The target is kinesin light chain from Adineta steineri, possibly a single domain of it.

Target sequence: MTSVFAGLSFTKHTMGLVKHALGQREEAISLLKETLEIRRQSYGDDHPDVAQVYYSLAVIYADTDDKQIAFQYAQTALNIYQAKLPKHHPSLKRASELVERISSYQRESILPQSEYHNVQE

Starting minibinder: QSLFDELPEDDGFFGPEEIARFVKKAEKNPKARRKFFEFLETLAESESSDVGKEKFAEAIEELREILQ

Predicted starting complex, target first:
Amino acid sequence: MTSVFAGLSFTKHTMGLVKHALGQREEAISLLKETLEIRRQSYGDDHPDVAQVYYSLAVIYADTDDKQIAFQYAQTALNIYQAKLPKHHPSLKRASELVERISSYQRESILPQSEYHNVQE
Amino acid sequence: QSLFDELPEDDGFFGPEEIARFVKKAEKNPKARRKFFEFLETLAESESSDVGKEKFAEAIEELREILQ
Repeated sequence: MTSVFAGLSFTKHTMGLVKHALGQREEAISLLKETLEIRRQSYGDDHPDVAQVYYSLAVIYADTDDKQIAFQYAQTALNIYQAKLPKHHPSLKRASELVERISSYQRESILPQSEYHNVQE
Repeated sequence: QSLFDELPEDDGFFGPEEIARFVKKAEKNPKARRKFFEFLETLAESESSDVGKEKFAEAIEELREILQ
């Protein structure tokens, strides 16, 4: 019942996360994109397990200067979770928090930093 | 109790935040490194397919070389 494709995609996903934590970003992204394609072909584009990979990619890009790419991946994961999971599901909550975290970084980049540093958010 | 035992089953996902914390500890401390590999081996044993277990085992050996 568990397929070879499911096992290989889980292994690639976990290894990608480990390589990112060890600073091997290009290898991490490559592994996660492979995982994404395997899961999209196995489950379809709007499956929560596909959203997990989008979430992981968003986390990786959030650690770079590519905040817009990180936001796109995080929003994609959130959209899938909102369509497929109950409102209080832990995965939906984590994706929503990630989108908010990335959005706060983008606000600081677009607006003069001193306004938010000294006044409100 | 390990991070693996505390993750919600309905999440189905041991996420990038958890893995990053584990790896950072493993880089700094030999005891944490042993626990990290125990976690990976436990995760590999939870795999239901023999091929998946073998791929995990290969990945774990690659990580041992990196974290030496």

All structures and effects on binding described here come from computation, and none was measured by experiment.

Is Phe14→Val + Glu18→Gln a neutral change as far as predicted binding goes? Yes, about neutral, so the starting sequence remains the working design. The binder's loop residue 14 only grazes the target with either side chain. Glu18, in the binder's first helix, forms a salt bridge with target Arg94 that uncharged glutamine gives up, and the pose shifts. That bridge seems dispensable, perhaps because binder Asp11 and Glu17 also pair with Arg94 in the working design.

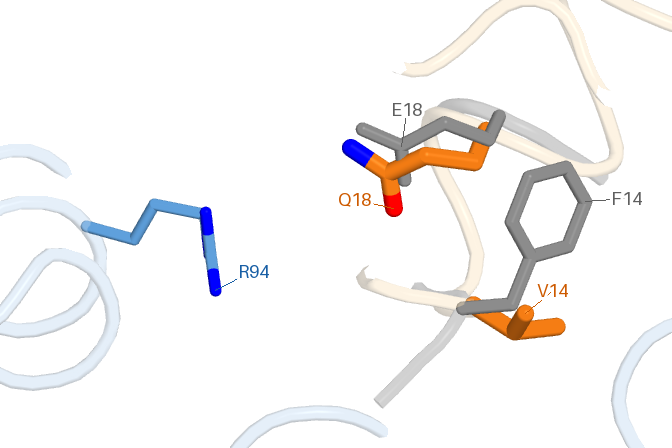
Phe14→Val + Glu18→Gln near target Arg94, with old side chains in gray, new ones in orange and target residues in blue. Dashes in these pictures mark polar contacts in a single prediction; the text goes by what most predictions agree on, which may be fewer bonds.

Would Asp11→Asn + Val23→Arg + Lys55→Ala give a stronger or weaker predicted binder? Neither; it is comparable to before and is not kept. Binder residue 11 trades its bonds to target Ser91 and Arg94 for a backbone hydrogen bond with Gln52. Arg23 replaces valine's hydrophobic contacts with a hydrogen bond to the backbone of target Ala21, and Ala55 lets go of target Leu8. In the shifted pose, binder Phe14 settles against target Thr14 and Leu17, so gains may offset losses.

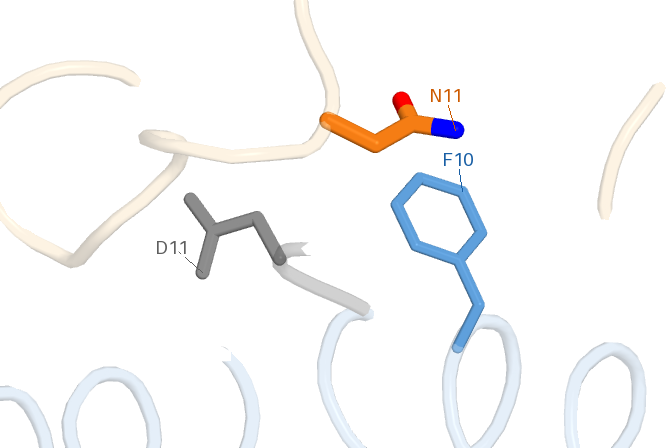
Asp11→Asn near target Phe10, with the old binder laid onto the new pose.

In which direction does modelled binding move with Phe56→Gln + Leu63→Asn? Downward, and the candidate is dropped. Both positions lie in the binder's third helix, where Phe56 rests on target Phe10 and Thr11, and Leu63 on Met15 and Val18. Gln56 keeps only Phe10, Asn63 has no lasting contact, and the pose moves. Polar amides are probably poor cover for this largely nonpolar face of the target helix.

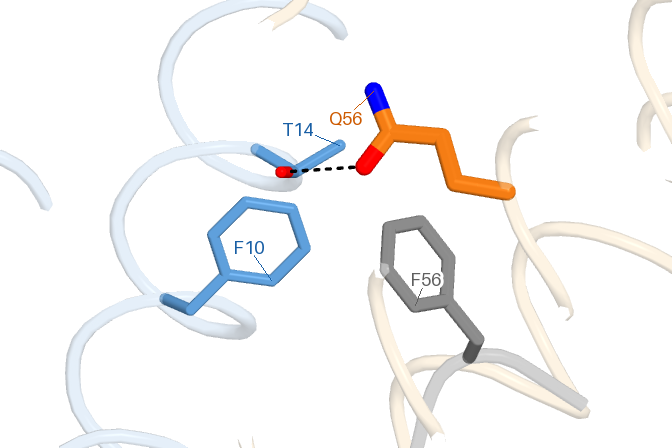
Phe56→Gln beside target Phe10 and Thr14, with the old binder laid onto the new pose.

Is Glu17→Thr + Glu18→Gln predicted to be affinity-enhancing, affinity-reducing or neutral? Affinity-reducing, so the working design stands. Both binder glutamates pair with target Arg94, and Glu17 also lies against Tyr55 and hydrogen-bonds to it. The candidate cannot be placed reliably, leaving its contacts unknown. Since Glu18→Gln was tolerated earlier, the likely cause is the loss of Glu17, or of both charges at once.

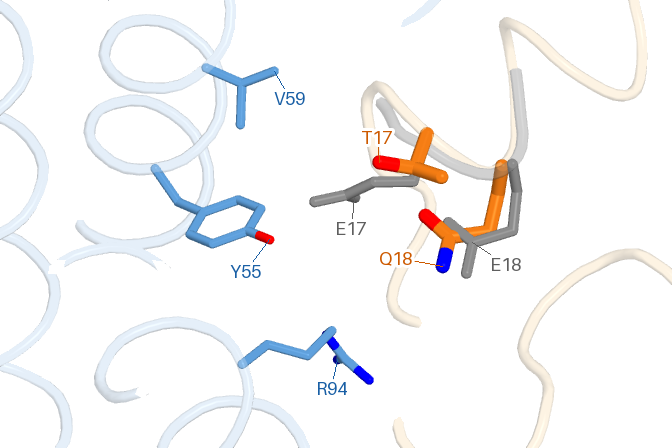
Glu17→Thr + Glu18→Gln with target Tyr55, Val59 and Arg94.

Does Phe36→Glu + Glu62→Ser leave predicted binding unchanged? No, it is detrimental and is discarded. Phe36, in the binder's second helix, covers target Val18, while Glu62 in the third only brushes Met15. No dependable pose emerges for the candidate. A charge in place of an aromatic ring could disturb both the hydrophobic interface and the binder's own core, though the mutations were not tested apart.

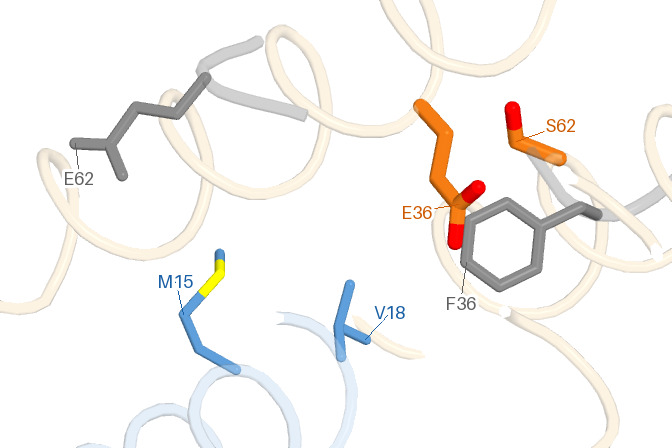
Phe36→Glu + Glu62→Ser near target Met15 and Val18, with the variant laid onto the earlier design's pose.

With Asp10→Glu + Pro16→Thr + Glu17→Ala, would you expect stronger or weaker binding? Much weaker, by prediction, and nothing is carried forward. Binder Asp10 has no stable contact to lose, but Pro16 nestles among target Leu17, Tyr55 and Val59, next to Glu17 with its bonds to Tyr55 and Arg94. The candidate's placement is too uncertain to read. Threonine is more polar than proline and alanine cannot form a salt bridge, which suggests that the start of the binder's first helix is an anchor.

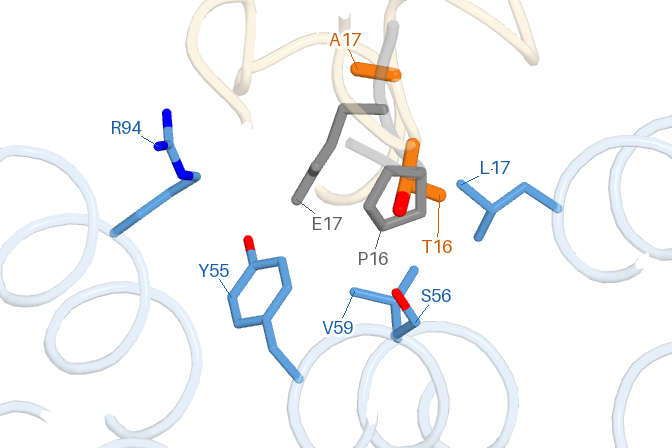
Pro16→Thr + Glu17→Ala with target Leu17, Tyr55, Ser56, Val59 and Arg94.

Which way does computed binding go for Phe13→Asn + Ile19→Val + Leu43→Met? It deteriorates, and the working design stays. In the binder's loop, Phe13 leans on target Gln52 and Tyr55; asparagine touches Phe10 and hydrogen-bonds to Gln52 but leaves Tyr55. Val19 still meets target Leu17 and Val18, and Met43 still meets Phe10. The new hydrogen bond may not repay the nonpolar surface lost at binder positions 13 and 19.

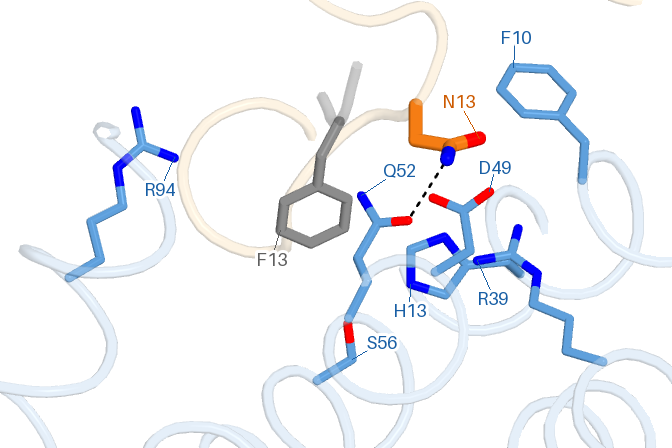
Phe13→Asn among target residues including Phe10, His13, Asp49 and Gln52.

How would you classify the predicted effect of Phe14→Tyr + Ala59→Glu + Leu63→Phe on affinity? Strongly enhancing, and this candidate becomes the working design. On the binder's third helix, Ala59 hardly reaches the target, whereas the longer Glu59 lies along target Met15 and forms a salt bridge with Lys19. The ring of Phe63 spans target Val18 and Leu22, where leucine met Met15 and Val18. Tyr14, like its predecessor, only skims target Leu17.

The pose adjusts, bringing binder Phe13 onto target Phe10 and binder Leu43 onto Thr11, but also placing binder Asp11 near the like-charged target Asp49. A complementary charge and fuller hydrophobic cover plausibly explain the gain, though no mutation can be credited alone.

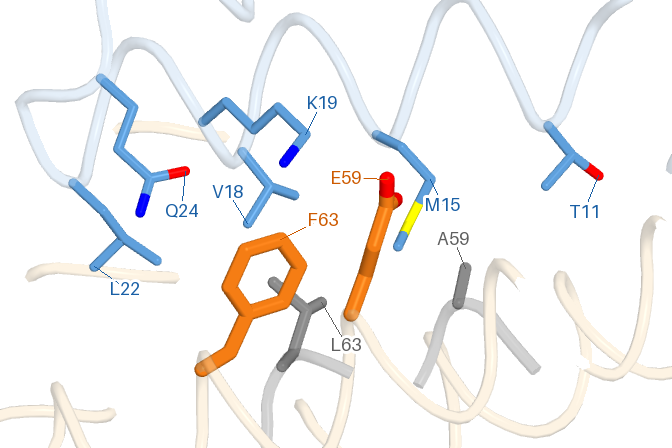
Leu63→Phe + Ala59→Glu with target Thr11, Met15, Val18, Lys19, Leu22 and Gln24.

Is Ile19→Thr + Glu47→Lys + Phe63→Tyr neutral for modelled binding? No, it is highly detrimental and is set aside. Binder Thr19 still touches target Leu17 and Val18, but brings a hydroxyl to these oily side chains. Binder Glu47, in a loop, contacts target Thr11, while lysine only grazes Gly7. As the pose shifts, Tyr63 meets target Met15 instead of Val18 and Leu22. Polar groups on the hydrophobic patch may be costly, and the charge reversal could contribute too.

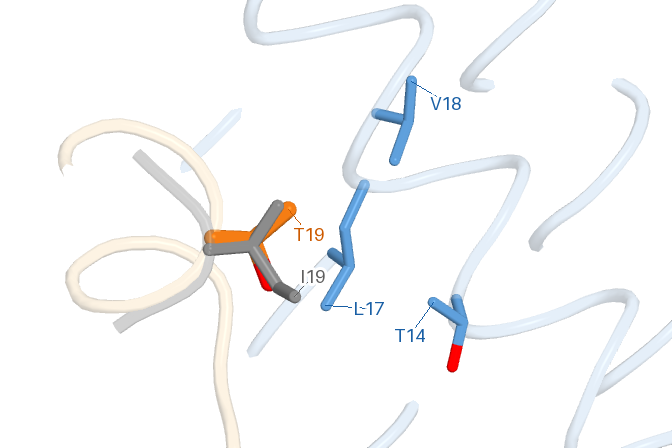
Ile19→Thr beside target Thr14, Leu17 and Val18.

If Val23→Ile + Glu47→Asp were made, would the predicted binder be stronger or weaker? Stronger, and both mutations join the working design. Binder Ile23 keeps valine's partners, target Ala21 and Leu22, and offers them an extra carbon. The shorter Asp47 retains the negative charge and contacts target Leu8 rather than Thr11. Binder Phe56 also picks up target Lys12, and binder Ile60 picks up Met15, suggesting a snugger fit along the third helix.

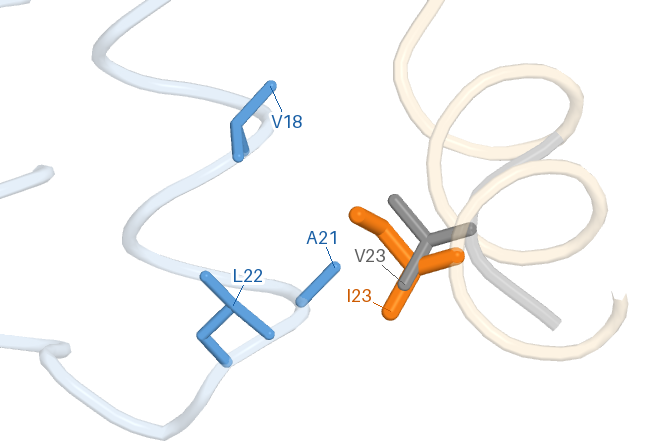
Val23→Ile with target Val18, Ala21 and Leu22.

For Glu18→Asp + Ile19→Val + Ile23→Val, where does predicted binding head? Downward, so the candidate is not adopted. Each side chain loses a carbon yet keeps its target partners: Arg94 for Asp18, Leu17 and Val18 for Val19, and Ala21 and Leu22 for Val23. Binder Tyr14 gains a hold on target Thr14 and Leu17, but binder Glu9 loses its hydrogen bond to target Gln52 and binder Phe13 leaves target Phe10. Looser packing and a rearranged loop are both possible causes.

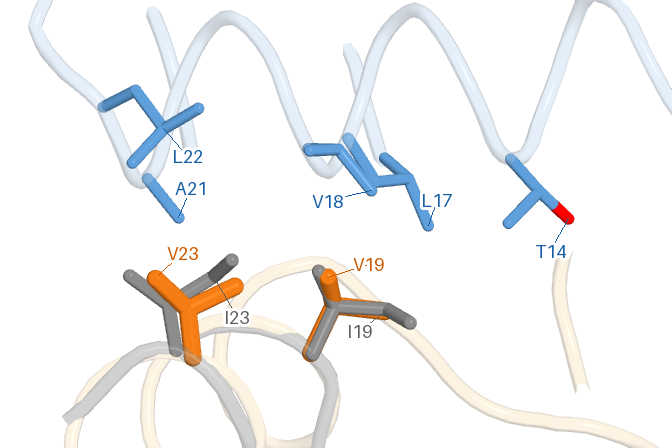
Ile19→Val + Ile23→Val with target Thr14, Leu17, Val18, Ala21 and Leu22.

Should Phe13→Gly + Ile23→Val + Glu59→Leu raise, lower or preserve computed affinity? It lowers it sharply and is rejected. Binder Phe13 now sits among target Phe10, His13, Leu17 and Gln52, and glycine holds on to none of them. Val23 keeps isoleucine's partners. Leu59 spreads over target Met15, Val18 and Lys19, while binder Glu62 forms a salt bridge with that lysine. With the third helix still engaged, the missing ring and a floppier loop are the likeliest explanation.

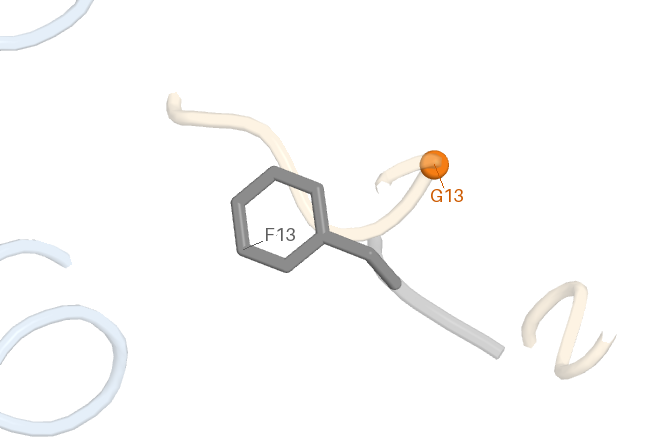
Phe13→Gly, with the old binder laid onto the new pose and no target residue close enough to draw.

Would Phe13→Tyr + Glu18→Asp be neutral for predicted binding? No, it is very detrimental, and the working design is retained. Binder Tyr13 abandons phenylalanine's site for target Pro48, His89 and Ser91, perhaps because the hydroxyl fits poorly in the original spot. Asp18 still pairs with target Arg94, but binder Glu17 no longer does, and the bond from binder Glu9 to target Gln52 disappears. New contacts from binder Tyr14 evidently do not compensate.

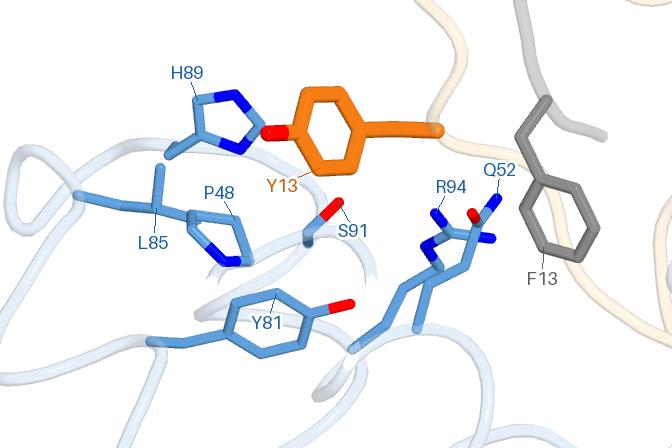
Phe13→Tyr with target residues including Pro48, Gln52, His89, Ser91 and Arg94, with the old binder laid onto the new pose.

Is Glu6→Tyr + Phe13→Tyr + Glu18→Asp expected to bind more strongly or more weakly than the working design? More weakly, and it is passed over. Binder loop position 6 stays clear of the target either way. Tyr13 lies against target Gln52 and Arg94, away from Phe10, His13 and Leu17. Asp18 keeps its bridge to Arg94 while binder Glu17 again loses its own. The contacts do not explain why adding Tyr6 makes the decline milder.

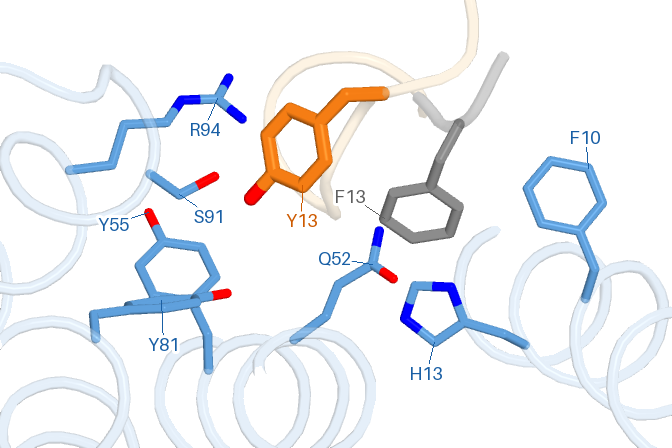
Phe13→Tyr with target residues including Phe10, His13, Gln52, Tyr55 and Arg94.

What direction does modelled binding take with Pro8→Phe + Phe13→Tyr + Glu18→Asp? Steeply downward, so these mutations are left behind. In the binder's loop, Phe8 reaches target Phe10, where proline had no regular partner, and Asp18 still bridges to target Arg94. Tyr13, however, strays toward target Pro48, Asp49 and His89, keeping only Gln52. Its repeated displacement points to the tyrosine, although it has always come with Asp18.

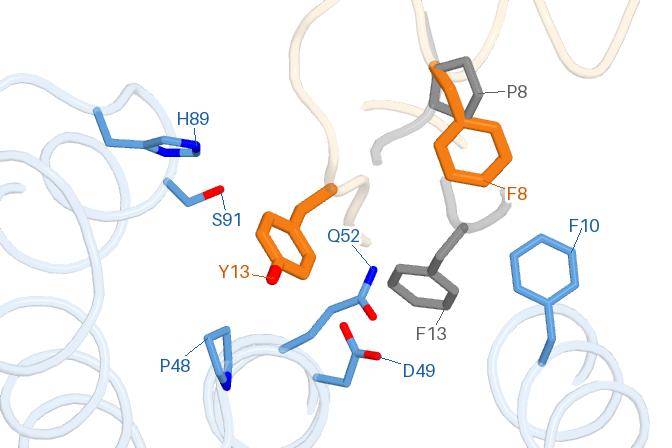
Phe13→Tyr + Pro8→Phe with target Phe10, Pro48, Asp49, Gln52, His89 and Ser91, with the old binder laid onto the new pose.

Does Pro8→Phe + Asn29→Ser + Phe39→Lys count as enhancing, reducing or neutral for predicted affinity? Greatly reducing, and the working design is unchanged. Binder loop positions 8 and 29 make no lasting target contact before or after, and Phe39 in the second helix has only a faint one with target Thr14, which lysine loses. Yet the pose shifts, with binder Phe13 leaving target Phe10 for Tyr55 and Arg94. The effect is probably indirect: Phe39 may support the binder's core, and Pro8 may shape its loop.

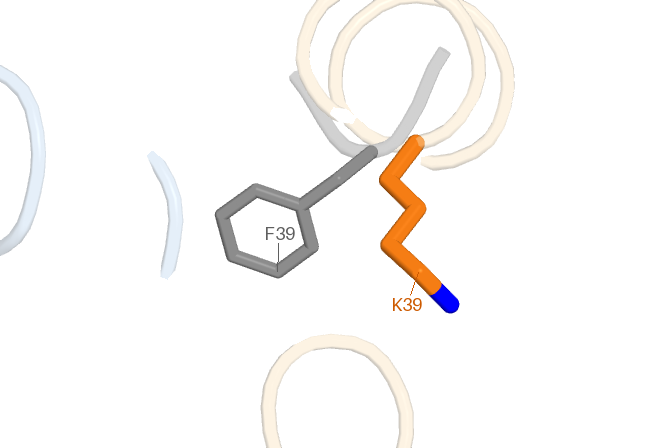
Phe39→Lys, with the old binder laid onto the new pose and no target residue near enough to draw.

Which design comes out best overall? The one carrying Phe14→Tyr + Val23→Ile + Glu47→Asp + Ala59→Glu + Leu63→Phe, which has a confidently modelled interface and is predicted to bind far better than the start.

Final sequence: QSLFDELPEDDGFYGPEEIARFIKKAEKNPKARRKFFEFLETLAESDSSDVGKEKFAEEIEEFREILQ

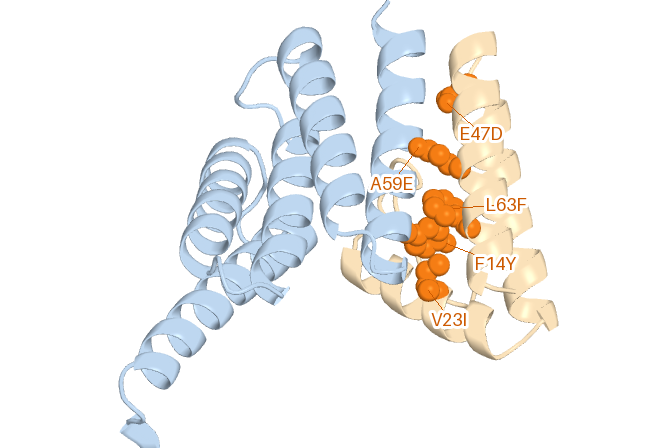
The whole final complex, with the target in pale blue, the binder in pale orange and side chains that differ from the start as orange spheres.

What does this target want from a binder? The predictions favor hydrophobic cover along the target helix from Leu8 to Leu22: phenylalanine at binder positions 36, 56 and 63, isoleucine at 19 and 23, and support from Leu43, Ile60, Ile66 and Leu67. They also favor Phe13 beside target Phe10, His13, Leu17 and Gln52, and Pro16 against target Leu17, Tyr55 and Val59. Acidic side chains suit the edges, with binder Glu17 engaging target Tyr55 and Arg94, Glu59 beside target Lys19, and Asp47 near target Leu8. The salt bridges from binder Asp11 and Glu18 appear less essential.

Most mutations were tried in groups, but the predictions argue against putting polar or shorter side chains on the hydrophobic face, removing Glu17, or replacing Phe13, even with tyrosine. Binder residues with little target contact, such as Pro8 and Phe39, also deserve caution, since they may hold the contacting residues in place.